Researcher: The target is the multifunctional methyltransferase subunit Trm112 from Verticillium, or possibly one domain of it: MKILSLNFLTCAVKACKSSTASYPLHPKDAELVQDEIELNEQMLLNVLPRLDWTALRTNATELGFPELPAEAPTAEALQSDEKTLKDLHHLLMETQILEGKLVCGNCGHEYAIREGIANFLLPSHLV

The starting binder is a nanobody: EVQLVESGGGLVQPGGSLRLSCAASGFSFSGNATIGWVRRAPGKGEELVAYILPKIGVTDYADSVKGRFTISADISKNTAYLQMNSLRVEDTAVYYCAKGRDEFSLTFDHWGQGTLVTVSS

The two are predicted to dock like this:
Amino acid sequence: MKILSLNFLTCAVKACKSSTASYPLHPKDAELVQDEIELNEQMLLNVLPRLDWTALRTNATELGFPELPAEAPTAEALQSDEKTLKDLHHLLMETQILEGKLVCGNCGHEYAIREGIANFLLPSHLV
Amino acid sequence: EVQLVESGGGLVQPGGSLRLSCAASGFSFSGNATIGWVRRAPGKGEELVAYILPKIGVTDYADSVKGRFTISADISKNTAYLQMNSLRVEDTAVYYCAKGRDEFSLTFDHWGQGTLVTVSS
């Protein structure tokens, strides 16, 4: 599972939809892999305005990365600074969770990540 | 009414290819929907094999299909696709297209009828 996908995922428990603590999900016991992916500048420019940068900083720290800058890079920085572009690409696209769990901060439900993909299947009374 | 209609399943030999389609109605891919392909093999549970957020092009794959399967979407046709290459016997399953309940959700609340993929010599 790409770190980019983690930034968009929320708790699937129906009771958590109104809680701010249900986002972001928190990785636990995560096994990270680095997977080489061809850089696509236009794709990163398209997702940049849709990122929750605060949530990304939280998750990156939890995963053992150095603290990210307080503010997201600008679109201009991605277009003009090769290092900024490559660092964002490496974090969002090339850093992936192979095994582990995503934990809701509101209800504590644990979503397994197995073989690179998250399992969000719930009992029907929680959906 | 949300509807999802799968097509493109069939019988194929190992190493072959199939392209599944999922035509959606009752919601738009230009919104914040998640579309997933879930498979159920005989005697096994449900396995999410791939998903796409069509609006932004975000995709992920199960490791078992990575490099062999490609999920895509055509927003203008409100249709998702699963290109399945280098098929193996273990890919034999009923493949369901599913829509996320909430924005960018992997909890699916609407499912197609499924299309059977059989990989056999």

Where do they meet?

Modeller: The site includes the target's N-terminal stretch from Met1 to Ala12, its helical Lys17 and Arg50, and a loop from Glu115 to Phe120. Numbering runs sequentially along each chain, without an antibody scheme. The binder's CDR2 covers target Lys2, Leu4, Ser5, Phe8 and Arg50, while CDR3 reaches Phe8, Leu9, Ala12, Lys17 and Phe120. The framework adds contacts around target Glu115 and Ile117. Every structure and effect described here is computed, and none is measured.

Researcher: What does phenylalanine in place of the binder's Leu106, in CDR3, do?

Modeller: It is predicted to bind far worse. Both side chains rest against target Leu9 and Phe120. Elsewhere, binder Trp111 gains target Leu121, and binder Lys55 loses its packing against Arg50. The rigid ring may fit this hydrophobic patch less well than leucine.

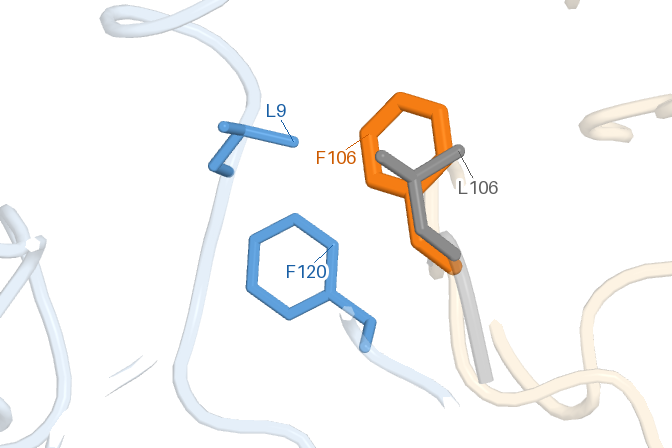
Phenylalanine (orange) in place of Leu106 (gray), with target Leu9 and Phe120 in blue. The close-ups each come from a single predicted structure, whose polar contacts are dashed; the description keeps to bonds found in a majority of the models.

Researcher: And aspartate in place of Glu103, in the same loop?

Modeller: The predicted effect is positive, and this variant becomes the parent sequence, against which the next step is compared. Neither residue touches the target consistently, although binder Val58 gains contact with target Ser5. A shorter side chain with the same charge might suit the loop's shape, but the contacts offer no clear explanation.

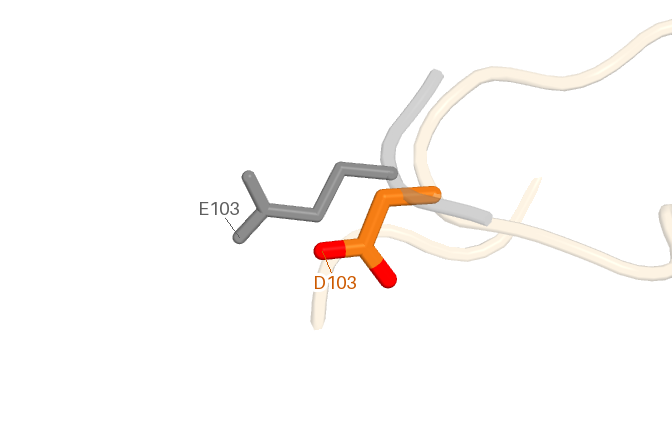
Aspartate in place of Glu103, with no target residue near enough to draw.

Researcher: How does valine in place of Phe104 in CDR3 fare?

Modeller: It is predicted to destabilize the complex. The phenylalanine only grazes target Phe8 and Leu9, whereas valine sits against Leu9 and Thr10 as the binder moves. Binder Asn32 gains a hydrogen bond to target Arg50, but framework Ala62 and Asp63 lose target Ile117 and Leu98, respectively. The movement seems to cost more than it gains.

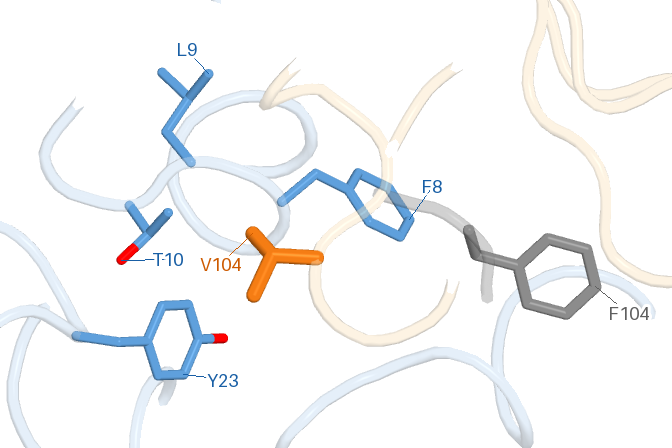
Valine in place of Phe104, with the old binder overlaid on the new pose beside target Phe8, Leu9 and Thr10.

Researcher: What about tyrosine in place of Val58, in CDR2?

Modeller: The predicted effect is strongly negative. Valine nestles against Leu4, Ser5 and Phe8 of the target's helix. Tyrosine keeps Leu4, reaches Lys2 and Met93, and hydrogen bonds to Ser5, but binder Ile56 loses target Phe8 and Arg50, and binder Tyr51 loses Ile117. The large ring probably displaces its neighbours.

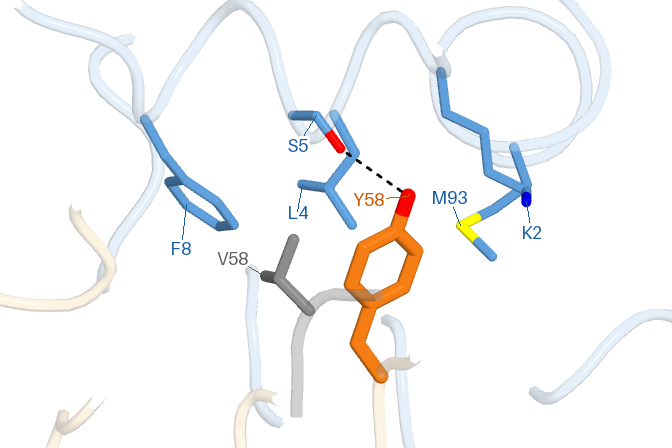
Tyrosine in place of Val58, with target Lys2, Leu4, Ser5, Phe8 and Met93.

Researcher: What happens with methionine in place of the binder's Leu106?

Modeller: That variant is predicted to bind worse. Methionine still meets target Leu9 and Phe120, while neighbouring binder Thr107 trades a hydrogen bond to the Phe120 backbone for contact with Ala12. Both side chains are hydrophobic, so leucine's branched shape may be what matters.

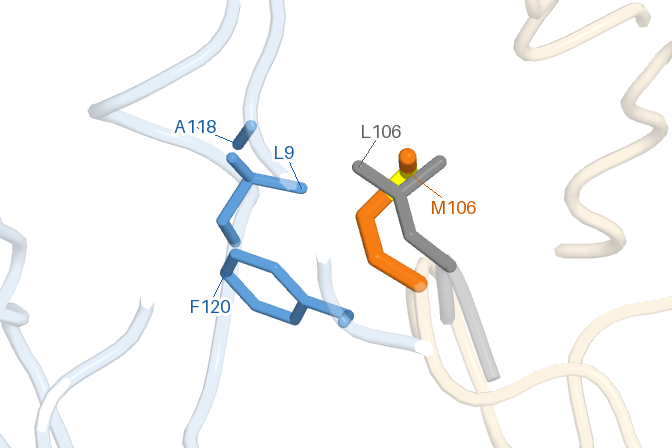
Methionine in place of Leu106, with target Leu9, Ala118 and Phe120.

Researcher: And tryptophan in place of Lys55, in CDR2?

Modeller: This step is predicted to destabilize the complex greatly. Lysine only brushes target Arg50, whereas tryptophan lies against both Arg50 and Phe8. Removing a positive charge beside arginine looks attractive, but binder Ile56 loses Arg50 and binder Val58 loses target Ser5. The bulky indole may disturb the existing CDR2 fit.

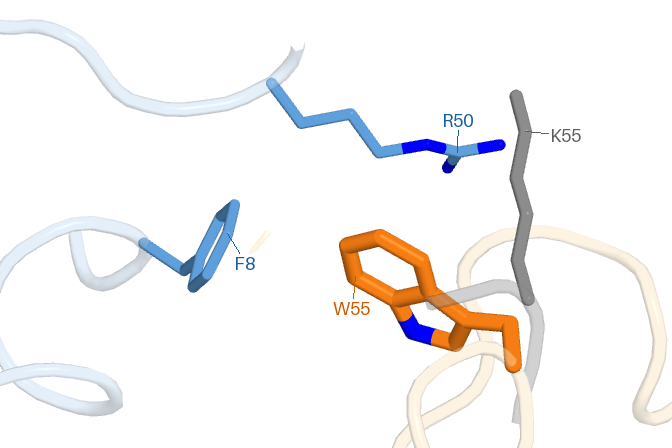
Tryptophan in place of Lys55, with target Phe8 and Arg50.

Researcher: How does histidine in place of the binder's Val58 compare with the parent sequence?

Modeller: It is predicted to bind much worse. Histidine touches target Lys2 and Leu4 and hydrogen bonds to Ser5, but gives up valine's contact with Phe8. The binder moves, with its Tyr51 leaving target Ile117 and its Arg101 losing a hydrogen bond to the Ala12 backbone. The new polar interaction apparently cannot compensate.

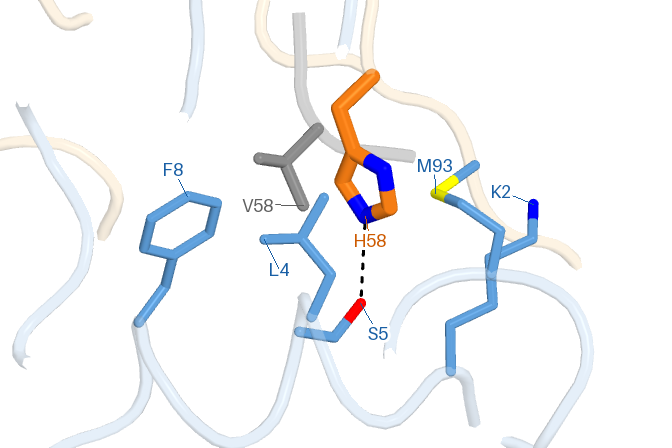
Histidine in place of Val58, with target Lys2, Leu4, Ser5 and Phe8.

Researcher: And methionine in place of that same Val58?

Modeller: A large negative effect is predicted. Methionine retains target Leu4 and Phe8 but not Ser5, and the binder sits somewhat differently. Its Thr59 loses a backbone hydrogen bond to target Lys2, and its Ile56 loses Arg50. Since even a flexible hydrophobic chain disturbs this position, size is a likely cause.

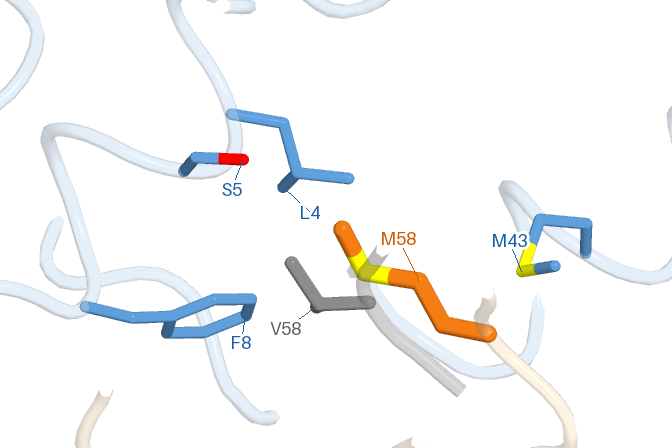
Methionine in place of Val58, with target Leu4, Ser5, Phe8 and Met43.

Researcher: What does valine in place of Pro54, in CDR2, do?

Modeller: It is predicted to stabilize the complex, and it joins Asp103 in the parent sequence. Neither residue makes a lasting contact with the target, and some interactions elsewhere disappear, including the hydrogen bond from binder Tyr51 to target Ser5. The contacts therefore leave the gain unexplained. Releasing proline's backbone constraint might let the loop settle better.

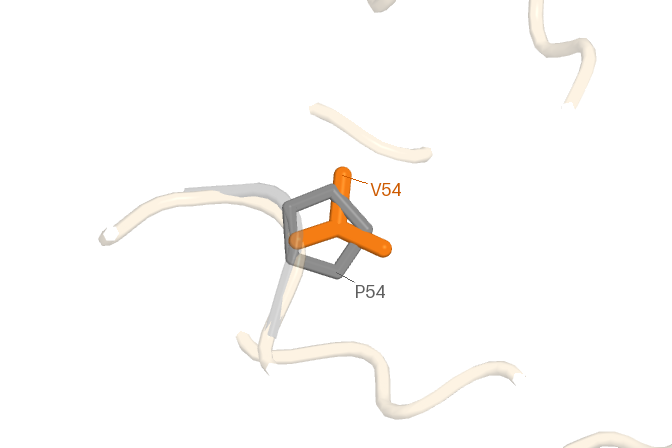
Valine in place of Pro54, with no target residue near enough to draw.

Researcher: What about glycine in place of Ile56, in the same loop?

Modeller: The variant is predicted to bind far worse. Isoleucine lies against target Phe8 and Arg50, whereas glycine hardly reaches Arg50. Binder Tyr51 recovers its bond to target Ser5, and binder Val58 gains Phe8, but these seem poor compensation for a missing hydrophobic side chain. Glycine may also loosen the loop.

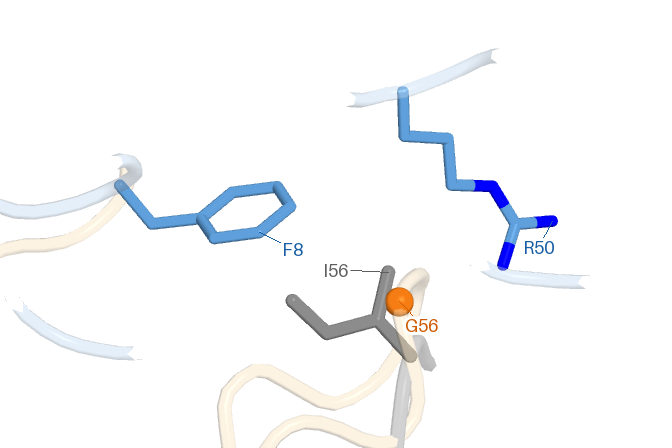
Glycine in place of Ile56, with target Phe8 and Arg50.

Researcher: And serine in place of Tyr51, in CDR2?

Modeller: The predicted effect is sharply negative. Tyrosine leans on target Ile117, while serine finds no consistent partner and the binder adopts a different pose. With the whole arrangement changed, the loss cannot be pinned on that contact alone.

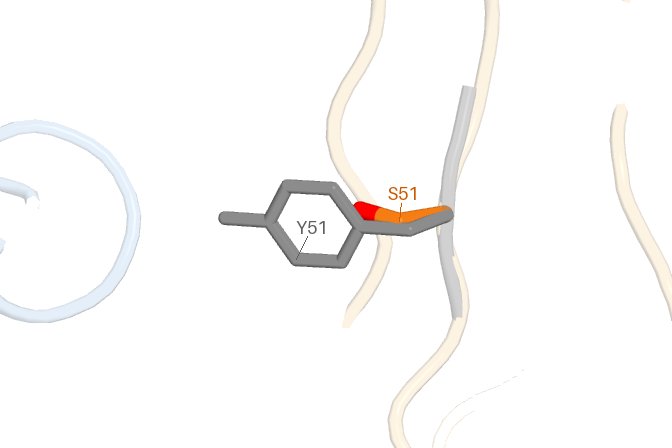
Serine in place of Tyr51, with the old binder overlaid on the new pose and no target residue near enough to draw.

Researcher: How does tyrosine in place of Val58 fare in the current parent sequence?

Modeller: It is again predicted to bind far worse. Valine's contacts with target Leu4 and Ser5 become contacts with Leu4 and Met93. As the binder moves, its Ile56 loses target Arg50, its Thr59 loses the backbone bond to Lys2, and its Asp60 loses Met1. Having valine at binder position 54 does not appear to make room for the ring.

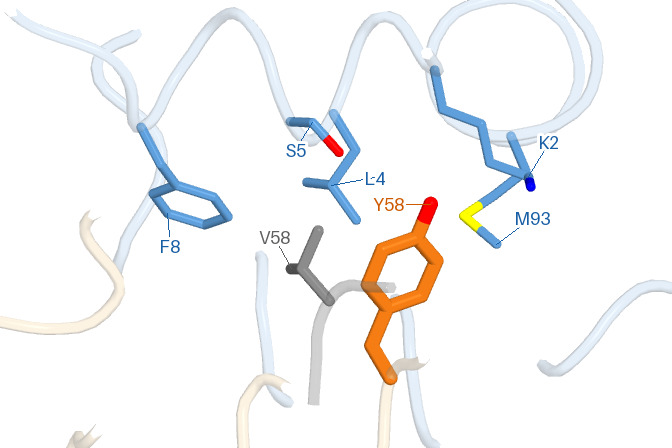
Tyrosine in place of Val58, with target Lys2, Leu4, Ser5 and Met93.

Researcher: What happens with phenylalanine in place of Leu53, in CDR2?

Modeller: This variant is predicted to bind better and becomes the parent sequence. Leucine touches target Phe8, while phenylalanine covers both Phe8 and Ser5, and binder Asp60 regains its packing against target Lys2. A broad aromatic face plausibly suits this part of the helix, which presents a ring of its own.

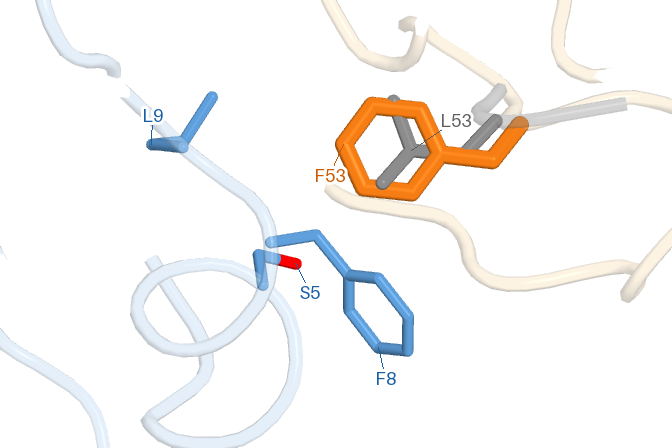
Phenylalanine in place of Leu53, with target Ser5, Phe8 and Leu9.

Researcher: And valine in place of the binder's Ile56?

Modeller: The predicted effect is roughly neutral, so isoleucine stays. Valine keeps both target Phe8 and Arg50, and binder Phe53 picks up target Leu9. Set beside the glycine result, this suggests that a branched hydrophobic side chain matters here, while isoleucine's extra carbon is dispensable.

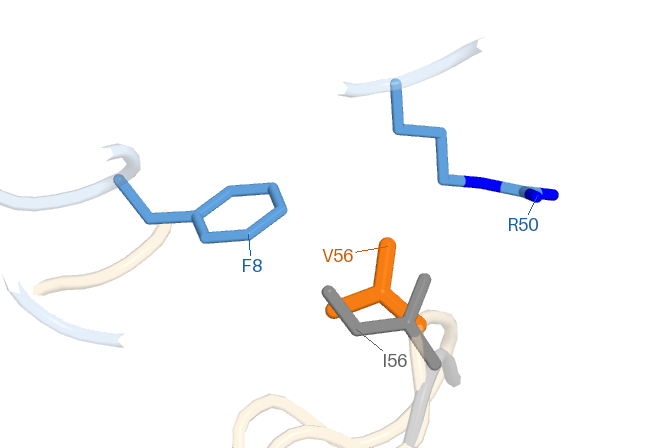
Valine in place of Ile56, with target Phe8 and Arg50.

Researcher: What does phenylalanine in place of Leu106 do in this parent sequence?

Modeller: It is predicted to destabilize the complex. Beyond leucine's partners, target Leu9 and Phe120, it reaches Leu25, Leu102, Tyr111, Ala118 and Asn119, and forms a backbone hydrogen bond with Thr10. However, binder Asp102 loses its salt bridge to target Lys17, and binder Asp60 its packing against Lys2. Accommodating the ring may strain the rest of the interface, so more contacts need not mean a better design.

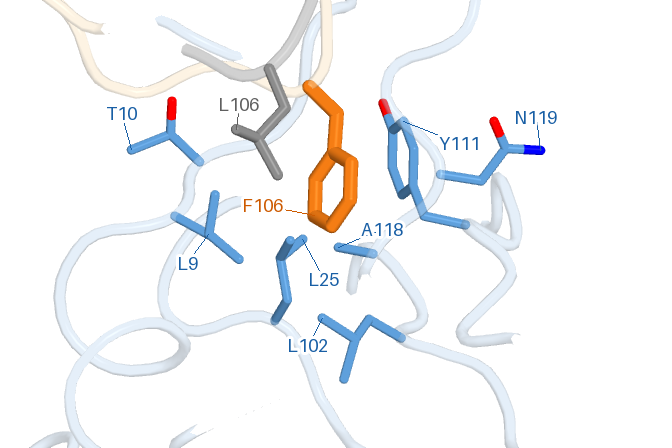
Phenylalanine in place of Leu106, with target Leu9, Thr10, Leu25, Leu102, Tyr111, Ala118 and Asn119.

Researcher: What about leucine in place of the binder's Tyr51?

Modeller: Much worse binding is predicted. In this parent sequence, tyrosine hydrogen bonds to target Ser5 and rests against Ile117. Leucine instead meets target Met43, with the binder docked differently. Hydrophobicity alone does not seem to preserve the arrangement.

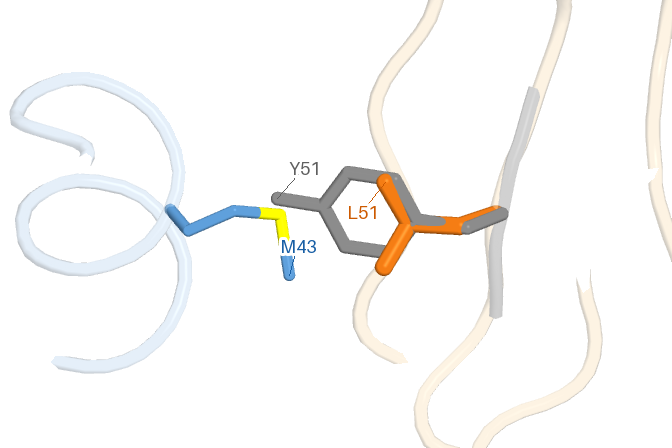
Leucine in place of Tyr51, with the old binder overlaid on the new pose beside target Met43.

Researcher: And isoleucine in place of that Tyr51?

Modeller: The predicted effect is strongly negative. The binder cannot be placed reliably on the target, so it is unclear what, if anything, substitutes for tyrosine's contacts with target Ser5 and Ile117.

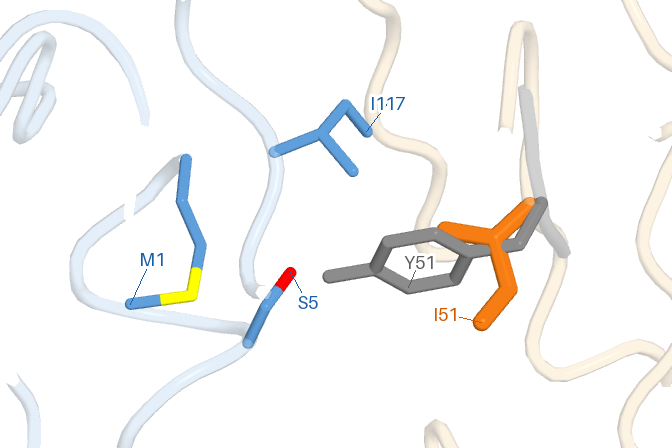
Isoleucine in place of Tyr51, overlaid on the earlier design's pose beside target Met1, Ser5 and Ile117.

Researcher: How does threonine in place of that Tyr51 fare?

Modeller: It is predicted to bind about as well as the parent sequence, which keeps tyrosine. Threonine holds neither target Ser5 nor Ile117, and binder Asp60 loses its packing against target Lys2. Tyrosine's contacts thus appear dispensable in this variant. The contacts do not reveal why threonine is tolerated when serine, leucine and isoleucine are not.

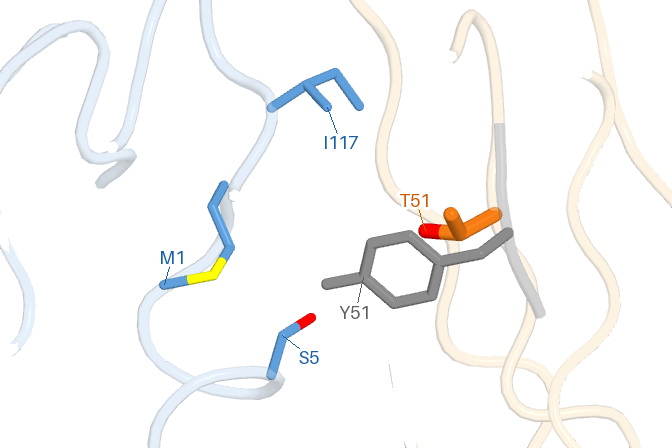
Threonine in place of Tyr51, with target Met1, Ser5 and Ile117.

Researcher: Which design ranks highest overall?

Modeller: The one with phenylalanine in place of Leu53, valine in place of Pro54 and aspartate in place of Glu103. It is predicted to bind far better than the start, and its interface is modelled with confidence. Its sequence is: EVQLVESGGGLVQPGGSLRLSCAASGFSFSGNATIGWVRRAPGKGEELVAYIFVKIGVTDYADSVKGRFTISADISKNTAYLQMNSLRVEDTAVYYCAKGRDDFSLTFDHWGQGTLVTVSS

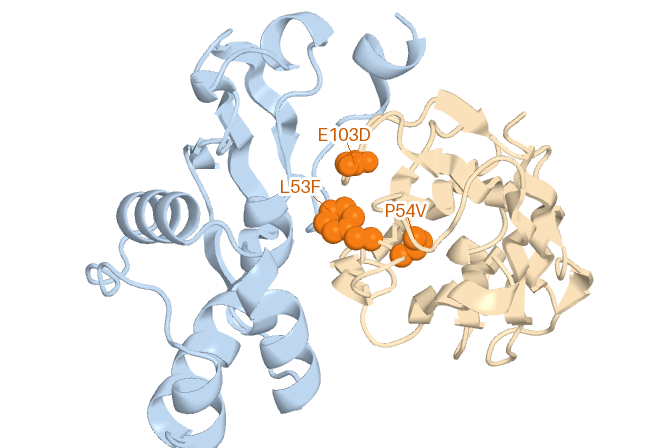
The final complex, with the target pale blue, the binder pale orange, and the changed side chains Phe53, Val54 and Asp103 as orange spheres.

Researcher: What does this target want from a binder?

Modeller: The predictions favor closely fitted hydrophobic side chains around its N-terminal helix. On the binder, that means phenylalanine at 53 over target Ser5 and Phe8, isoleucine or valine at 56 against Phe8 and Arg50, a compact valine at 58 beside Leu4, and leucine at 106 against Leu9 and Phe120. Binder position 51 accepts tyrosine or threonine, and Val54 and Asp103 are favored despite lacking steady contacts.

Polar interactions surround this core, although no replacement tests them directly. Binder Thr59 and Asp60 hydrogen bond to target Lys2, binder Asp63 pairs its backbone with that of target Glu115, and binder Lys66 and Asp102 form salt bridges with target Asp35 and Lys17, respectively.

The predictions disfavor larger side chains at binder position 58, tryptophan at 55, glycine at 56, valine at 104, phenylalanine or methionine at 106, and serine, leucine or isoleucine at 51. Added bulk appears to help only where it leaves the surrounding contacts intact.